The target is a shikimate kinase from an unclassified member of Candidatus Omnitrophota.

Target sequence: MEGNVNNIYLVGMMGSGKSSSGRELARLLSFSFVDLDERVEERLGMSINEIFKTYGEPYFRKVESEVLSEVARDSDQVVASGGGIVLNPCNNETMRKTGRAIYLKTMLDALWERVKHKRDRPLLQTPNPKQVLADLLRIRGPLYEETSSGQFVTNGKSPEAVALEIYRTCFKQS

Starting minibinder sequence: SLEEVEEEIEELEMDLKEAYHWYSIVKHAYEKDPGDERLRSLLRIIRRMRERVERELEEAKEERARLMQ

Predicted structure:
Amino acid sequence: MEGNVNNIYLVGMMGSGKSSSGRELARLLSFSFVDLDERVEERLGMSINEIFKTYGEPYFRKVESEVLSEVARDSDQVVASGGGIVLNPCNNETMRKTGRAIYLKTMLDALWERVKHKRDRPLLQTPNPKQVLADLLRIRGPLYEETSSGQFVTNGKSPEAVALEIYRTCFKQS
Amino acid sequence: SLEEVEEEIEELEMDLKEAYHWYSIVKHAYEKDPGDERLRSLLRIIRRMRERVERELEEAKEERARLMQ
Repeated sequence: MEGNVNNIYLVGMMGSGKSSSGRELARLLSFSFVDLDERVEERLGMSINEIFKTYGEPYFRKVESEVLSEVARDSDQVVASGGGIVLNPCNNETMRKTGRAIYLKTMLDALWERVKHKRDRPLLQTPNPKQVLADLLRIRGPLYEETSSGQFVTNGKSPEAVALEIYRTCFKQS
Repeated sequence: SLEEVEEEIEELEMDLKEAYHWYSIVKHAYEKDPGDERLRSLLRIIRRMRERVERELEEAKEERARLMQ
């Protein structure tokens, strides 16, 4: 009699459309939408950045896991997760036991196209920003693949198109 | 204008959050392979990007405060 929680956890890098595609998918499924980072902020009354600065990463990851466990008690949710959620194996087990993780995969070309015209942003002011993105994709890809039970390429697709593709592939019966 | 500064602050807050997540991912990989100079160099690059975002965010918050006087 373990509770069968039917949640969809979206994992992936920034720019993969976790929140925007997640909201659309939630609408298609008549599920609620949860942004996990926002739930951590609500729990602590602090922004993610304040939490990292004040208490450091280990504390943030502890609260992140606690919030994930709390969210996972409910069902019929699309959950947009933080980019580092997959680093803790306990989180991966929680997602597996209460639903499934879906990897929103964005290839380097699309990621770069979305950010390159914003070269004056301080986040991109490094000698070789395209190489930084490539390295991040290489390092984190296996983590998302190992955690997820399905993946969808987001290149050149709107959030609505990605959401519809997930809906049709994973939930629509033929 | 105050609206423009508020928008800038929101964007910088998102950038900073992402920089923290990027750092976490690379740090995790580095801890599994601490001899990898490429990972160490990447950690340094991401830390510098984060620090730049933090400085600009602080400056934007100071500008907001001046506009609200």

Every structure and outcome here comes from computational prediction, with nothing measured in an assay.

Problem: Binder L16, in the first helix, rests against target N49. Classify the predicted effect of L16->Y on binding as increased, decreased or unchanged.

Solution: Decreased. Tyrosine still touches N49, but binder L12, D15 and Y20 each lose a contact. The bulky ring probably disturbs how the helix sits.

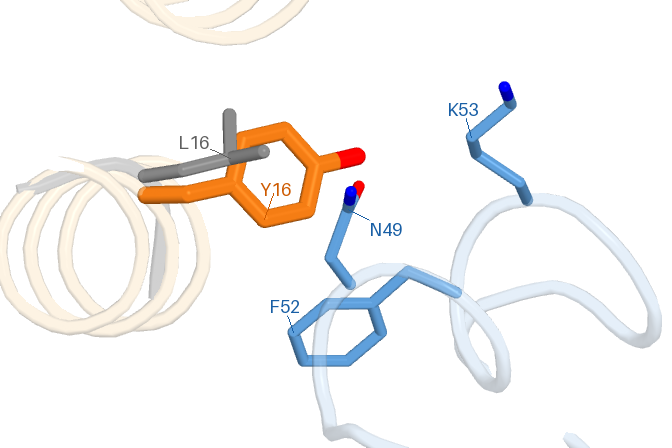
L16->Y, with the old side chain gray, the new one orange, and target N49, F52 and K53 blue. The close-ups each come from a single predicted structure, whose polar contacts are dashed; the description keeps to bonds found in a majority of the models.

Problem: Binder Y20 lies against target N49 and F52. Does the Y20->W variant show enhanced predicted affinity over the parent sequence?

Solution: No, comparable. Tryptophan keeps only F52, which either aromatic ring seems able to cover.

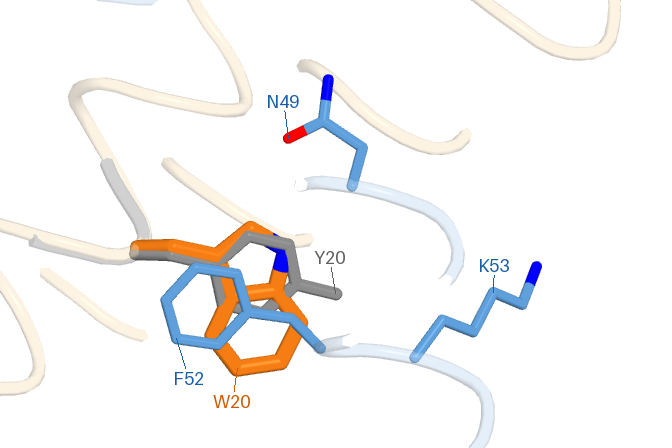
Y20->W beside target N49, F52 and K53.

Problem: Binder R52, in the second helix, touches target P122 and Q125 and hydrogen-bonds to the Q125 backbone. Is R52->E predicted to out-bind the parent sequence?

Solution: No, it ties. Glutamate retains just P122, suggesting that neither the positive charge nor the hydrogen bond is essential.

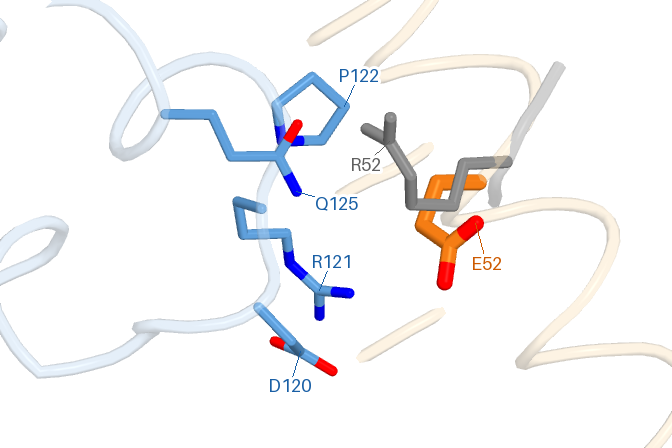
R52->E near target P122 and Q125.

Problem: Binder E18 touches target M14 and hydrogen-bonds to its backbone. Classify the predicted effect of E18->L on binding.

Solution: Greatly increased, and this becomes the parent sequence. Leucine meets target M14 and L123, while binder H21 shifts from target D37, F60 and R61 toward M14. In this setting, a nonpolar side chain may let the helix settle better against that greasy patch.

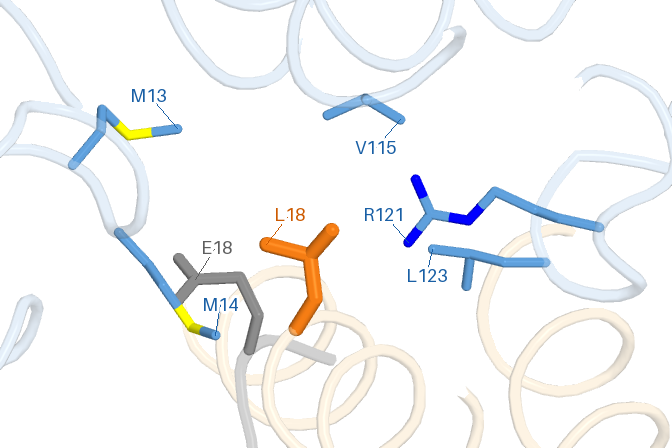
E18->L among target M13, M14, R121 and L123.

Problem: Binder H21 touches target M14 and G83 and hydrogen-bonds to the M14 backbone. Binder W22 meets target V115, L123, L133 and L136, and binder I25 meets M13, L136, I139 and R140. Does H21->E + W22->D + I25->F enhance predicted affinity?

Solution: Yes, enhanced, and all three substitutions carry forward. Both acids form salt bridges with target R140, and E21 hydrogen-bonds to the M14 and G83 backbones. F25 nestles among target G83, G84, V86, L87, R140, L143 and Y144. Charge pairing and pocket filling could both help, but this variant cannot separate them.

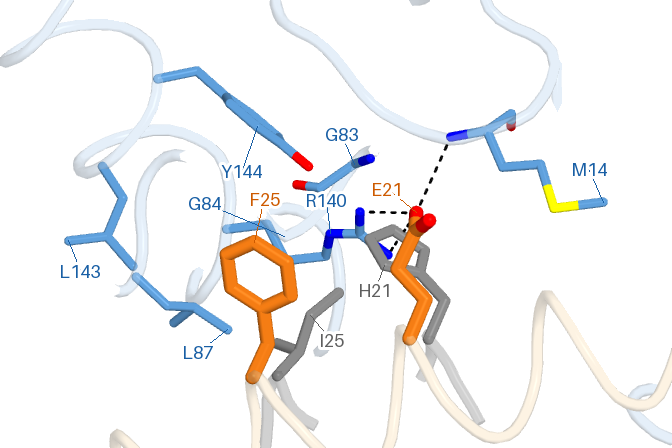
I25->F and H21->E with target M14, G83, G84, L87, R140, L143 and Y144.

Problem: Binder M14 touches the target's own M14. Binder K17 touches target M14 and I48, pairs with D37 and hydrogen-bonds through its backbone to N49. Binder M49 meets target P122 and L123. Can M14->Y + K17->R + M49->A out-bind the parent sequence in the prediction?

Solution: No, it ties. Tyrosine still touches target M14, arginine preserves lysine's interactions and leans on N49, and alanine keeps P122. The contacts are perhaps too similar to make a difference.

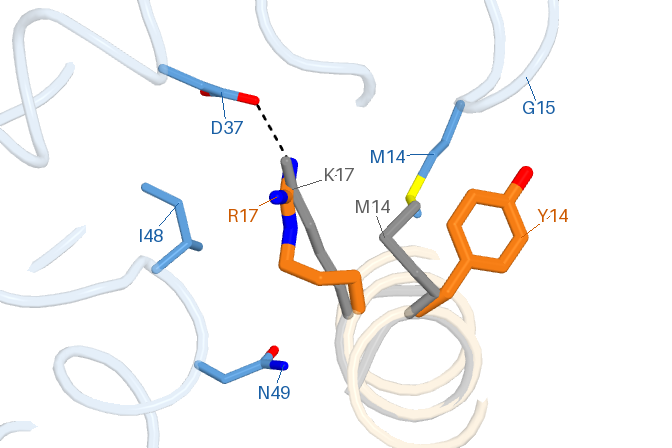
K17->R and M14->Y near target M14, D37, I48 and N49.

Problem: Binder D22 touches target L136 and forms a salt bridge with R140. Classify the predicted effect of D22->P on binding.

Solution: Sharply decreased. Proline keeps L136 but cannot pair with R140. It also lacks the backbone hydrogen that a helix uses, so lost charge and distortion may both contribute.

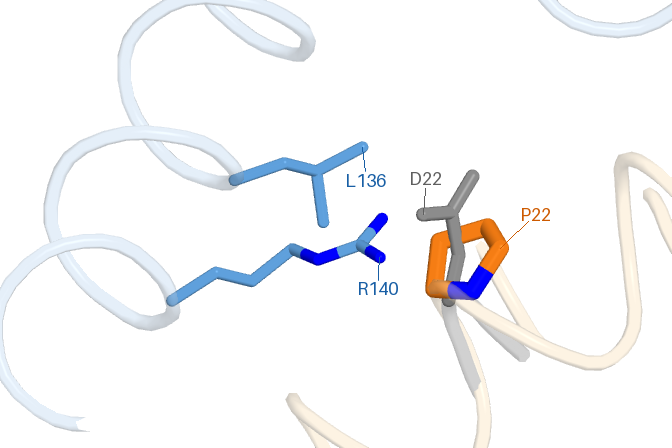
D22->P beside target L136 and R140.

Problem: Binder M49 rests on target P122 and L123. Does M49->A alone enhance predicted affinity?

Solution: No, comparable. Alanine reaches only P122, so the long side chain appears dispensable.

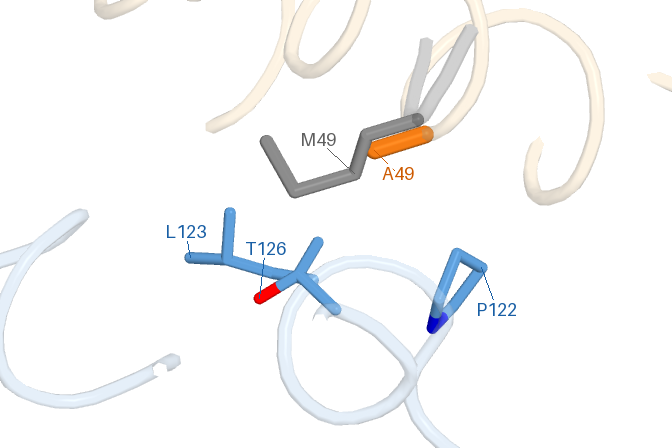
M49->A near target P122, L123 and T126.

Problem: Binder I45, in the second helix, touches target T126. Is I45->Y expected to out-bind the parent sequence?

Solution: No, it ties. Tyrosine adds target V132 and hydrogen bonds to the P122 and L123 backbones, while binder R52 loses Q125. The new bonds may merely replace bonds to water.

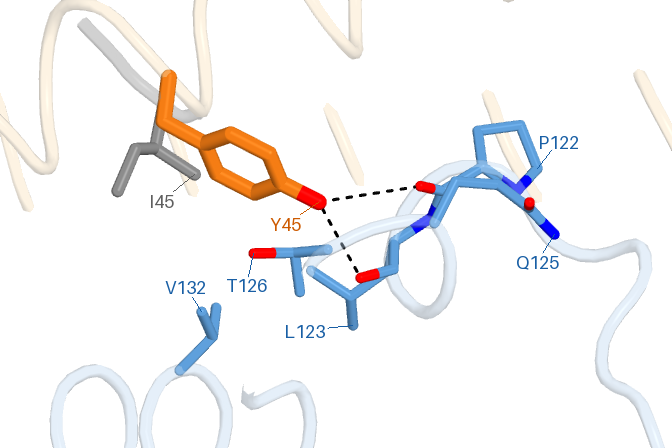
I45->Y with target P122, L123, T126 and V132.

Problem: Binder K17 pairs with target D37, binder I45 touches target T126, and binder E56 has no lasting partner. Classify the predicted effect of K17->R + I45->Y + E56->M on binding.

Solution: Unchanged. Arginine holds D37, tyrosine again bonds to the target's loop-side backbone at P122 and L123, and methionine reaches P122. Extra contact here seems to offer little.

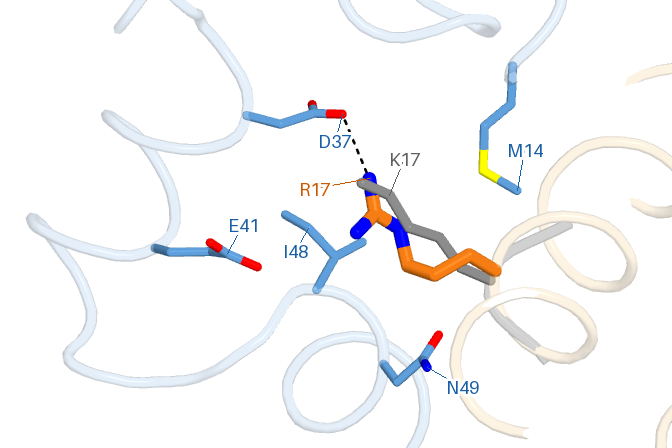
K17->R near target M14, D37, I48 and N49.

Problem: Binder D15 pairs with target R121 and touches P122, binder H28 rests on target L87, and binder A29 grazes target I139. Does D15->W + H28->V + A29->I enhance predicted affinity?

Solution: No, diminished. Tryptophan trades both partners for target V115, while V28 and I29 keep their predecessors' contacts. Binder E21 and S24 each lose a hydrogen bond. The missing R121 salt bridge is a plausible cause, though no substitution is isolated.

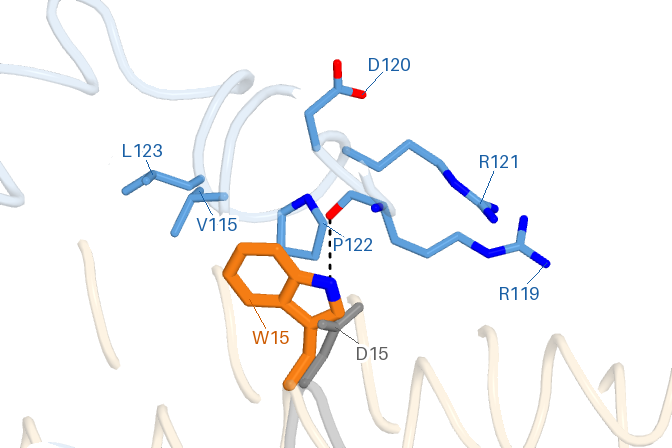
D15->W with target V115, R121 and P122.

Problem: Binder E11 sits near the like-charged target D120, and binder M14 touches target M14. Binder E21 pairs with target R140 and bonds to the M14 and G83 backbones. Can E11->I + M14->Y + E21->L out-bind the parent sequence in the prediction?

Solution: No, it ties. Isoleucine finds no lasting partner, tyrosine keeps target M14, and leucine lies against M14 and G83. E21's polar bonds appear replaceable, perhaps because nonpolar contact compensates and binder D22 still serves R140.

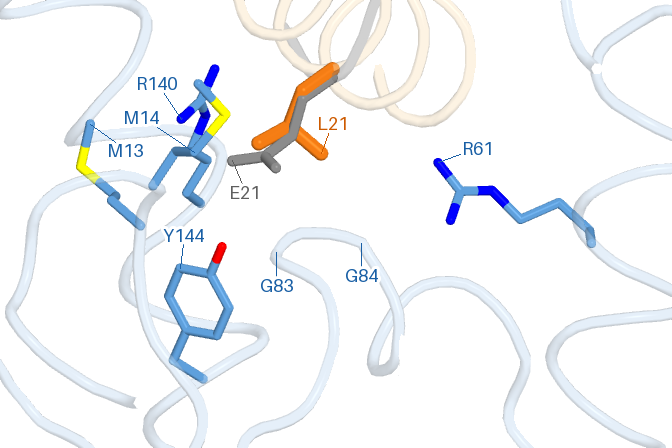
E21->L among target M14, G83, G84 and R140.

Problem: Binder K17 pairs with target D37, and binder E21 and D22 both pair with target R140. Classify the predicted effect of K17->I + E21->W + D22->F on binding.

Solution: Greatly decreased. All three salt bridges disappear. Isoleucine touches target M14, I48 and N49, tryptophan G83, and phenylalanine L136. Leaving R140 without an acid while crowding in large rings is a likely cost, but individual shares are unknown.

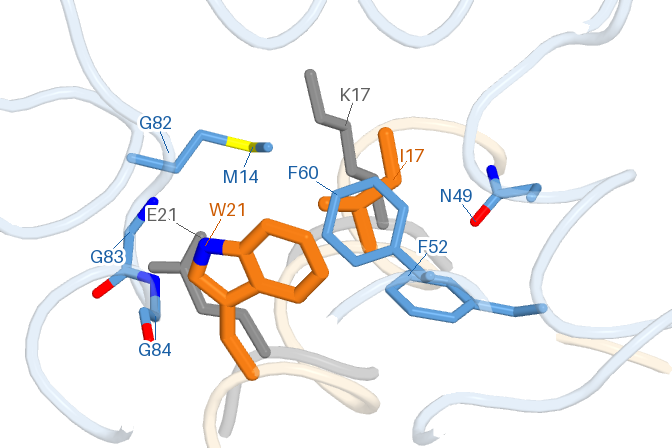
E21->W and K17->I near target M14, N49, F52 and G83.

Problem: Binder E11 lies near target D120, binder L16 touches target N49, and binder K17 pairs with target D37. Does E11->P + L16->M + K17->H enhance predicted affinity?

Solution: No, comparable. Proline has no lasting partner, and flexible methionine keeps N49. Histidine retains lysine's contacts except the D37 salt bridge, which therefore looks optional.

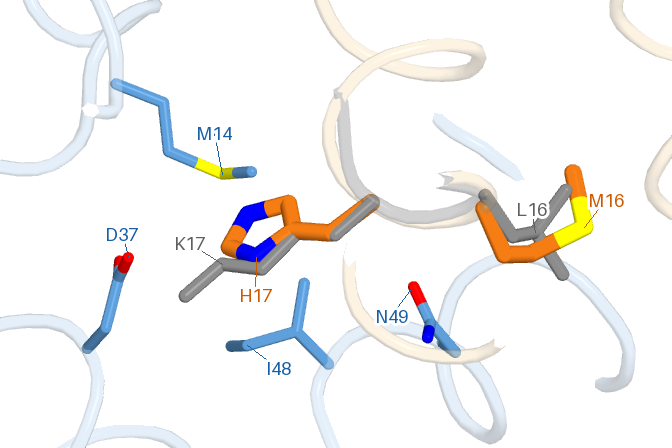
K17->H and L16->M with target M14, D37, I48 and N49.

Problem: Binder E11 and nearby target D120 are both negative. Is E11->K predicted to out-bind the parent sequence?

Solution: No, it ties. Lysine only brushes D120, so this position is probably too peripheral for its charge to matter.

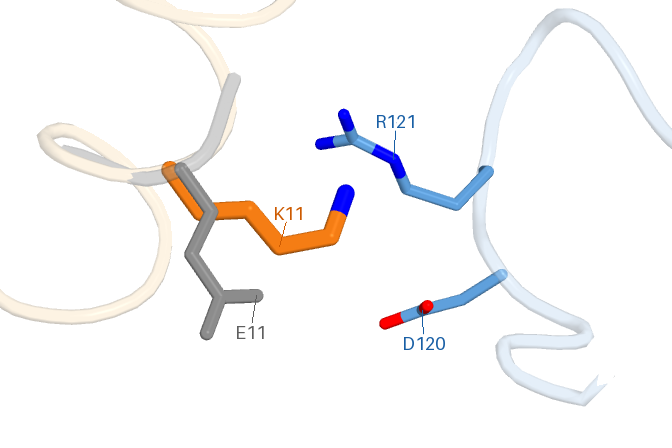
E11->K near target D120 and R121.

Problem: Binder F25 fills the pocket around target G84, L87 and Y144, binder H28 touches L87, and binder A29 grazes target I139. Classify the predicted effect of F25->N + H28->N + A29->Q on binding.

Solution: Sharply decreased. N28 keeps L87 and Q29 meets I139, but N25 retains only target R140. Emptying a largely nonpolar pocket is the likeliest explanation, although the other substitutions may contribute.

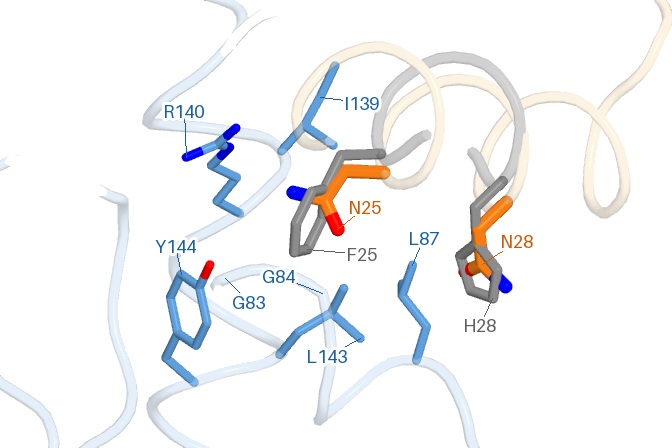
F25->N and H28->N with target G83, G84, L87, R140, L143 and Y144.

Problem: Binder L18 now touches only target M14. Does the reversion L18->E enhance predicted affinity?

Solution: No, comparable. Glutamate keeps M14 and gains a salt bridge with target R121. Leucine's earlier advantage apparently depends on its neighbors, since it vanishes with binder E21, D22 and F25 present.

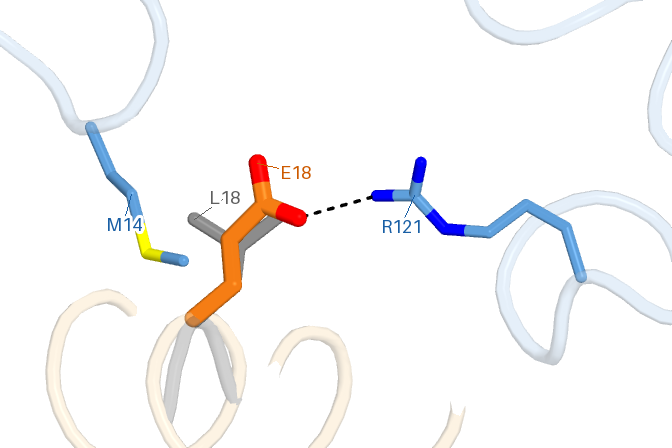
L18->E beside target M14 and R121.

Problem: Binder E13 hydrogen-bonds to target N49 through both side chain and backbone, binder K17 pairs with target D37, and binder R52 touches target Q125. Can E13->K + K17->R + R52->Y out-bind the parent sequence in the prediction?

Solution: No, it ties. Lysine keeps just the backbone bond, arginine holds D37, and tyrosine moves onto target D120, R121 and P122. These sites seem to accept varied side chains.

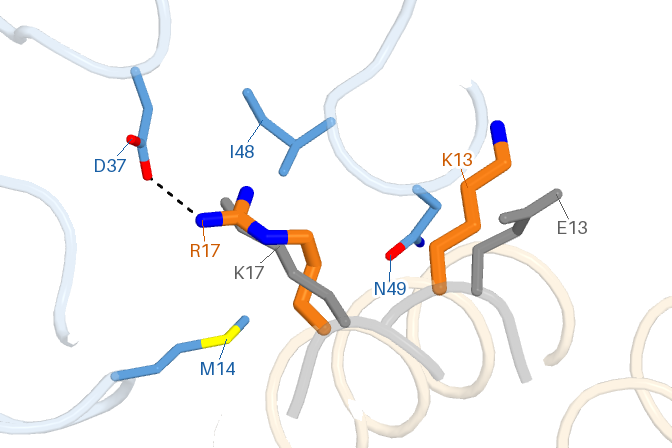
K17->R and E13->K near target M14, D37, I48 and N49.

The best design carries E18->L + H21->E + W22->D + I25->F. It is predicted to bind far better than the start, with a confidently modelled interface.

Final sequence: SLEEVEEEIEELEMDLKLAYEDYSFVKHAYEKDPGDERLRSLLRIIRRMRERVERELEEAKEERARLMQ

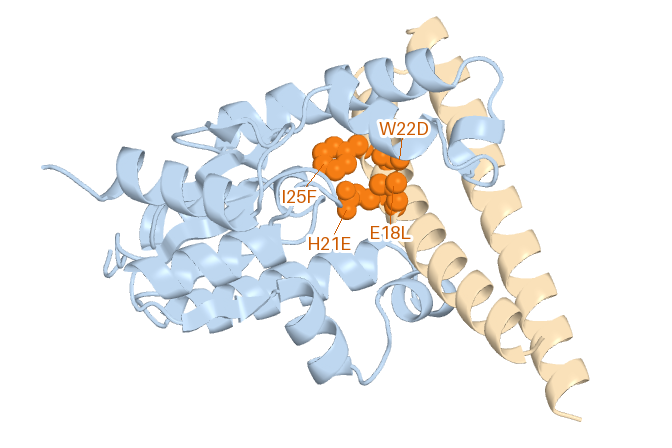
The final complex, with the target pale blue, the binder pale orange, and side chains that differ from the start as orange spheres.

The predictions favor an interface carried by the binder's first helix. They point to phenylalanine at binder position 25, filling the pocket of target G83, G84, V86, L87, L143 and Y144, and aspartate at 22, facing target R140. An acid at 15 toward target R121 also looks useful. Much of this evidence comes from combined substitutions. Near target M14, positions 18 and 21 each accept leucine or glutamate in the final setting.

Binder positions 11, 13, 14, 17, 20, 45, 49, 52 and 56 tolerate the replacements tried, without predicted gain. The predictions disfavor tyrosine at 16, proline at 22, and the combinations that put tryptophan at 15, large rings at 21 and 22, or a small polar residue at 25.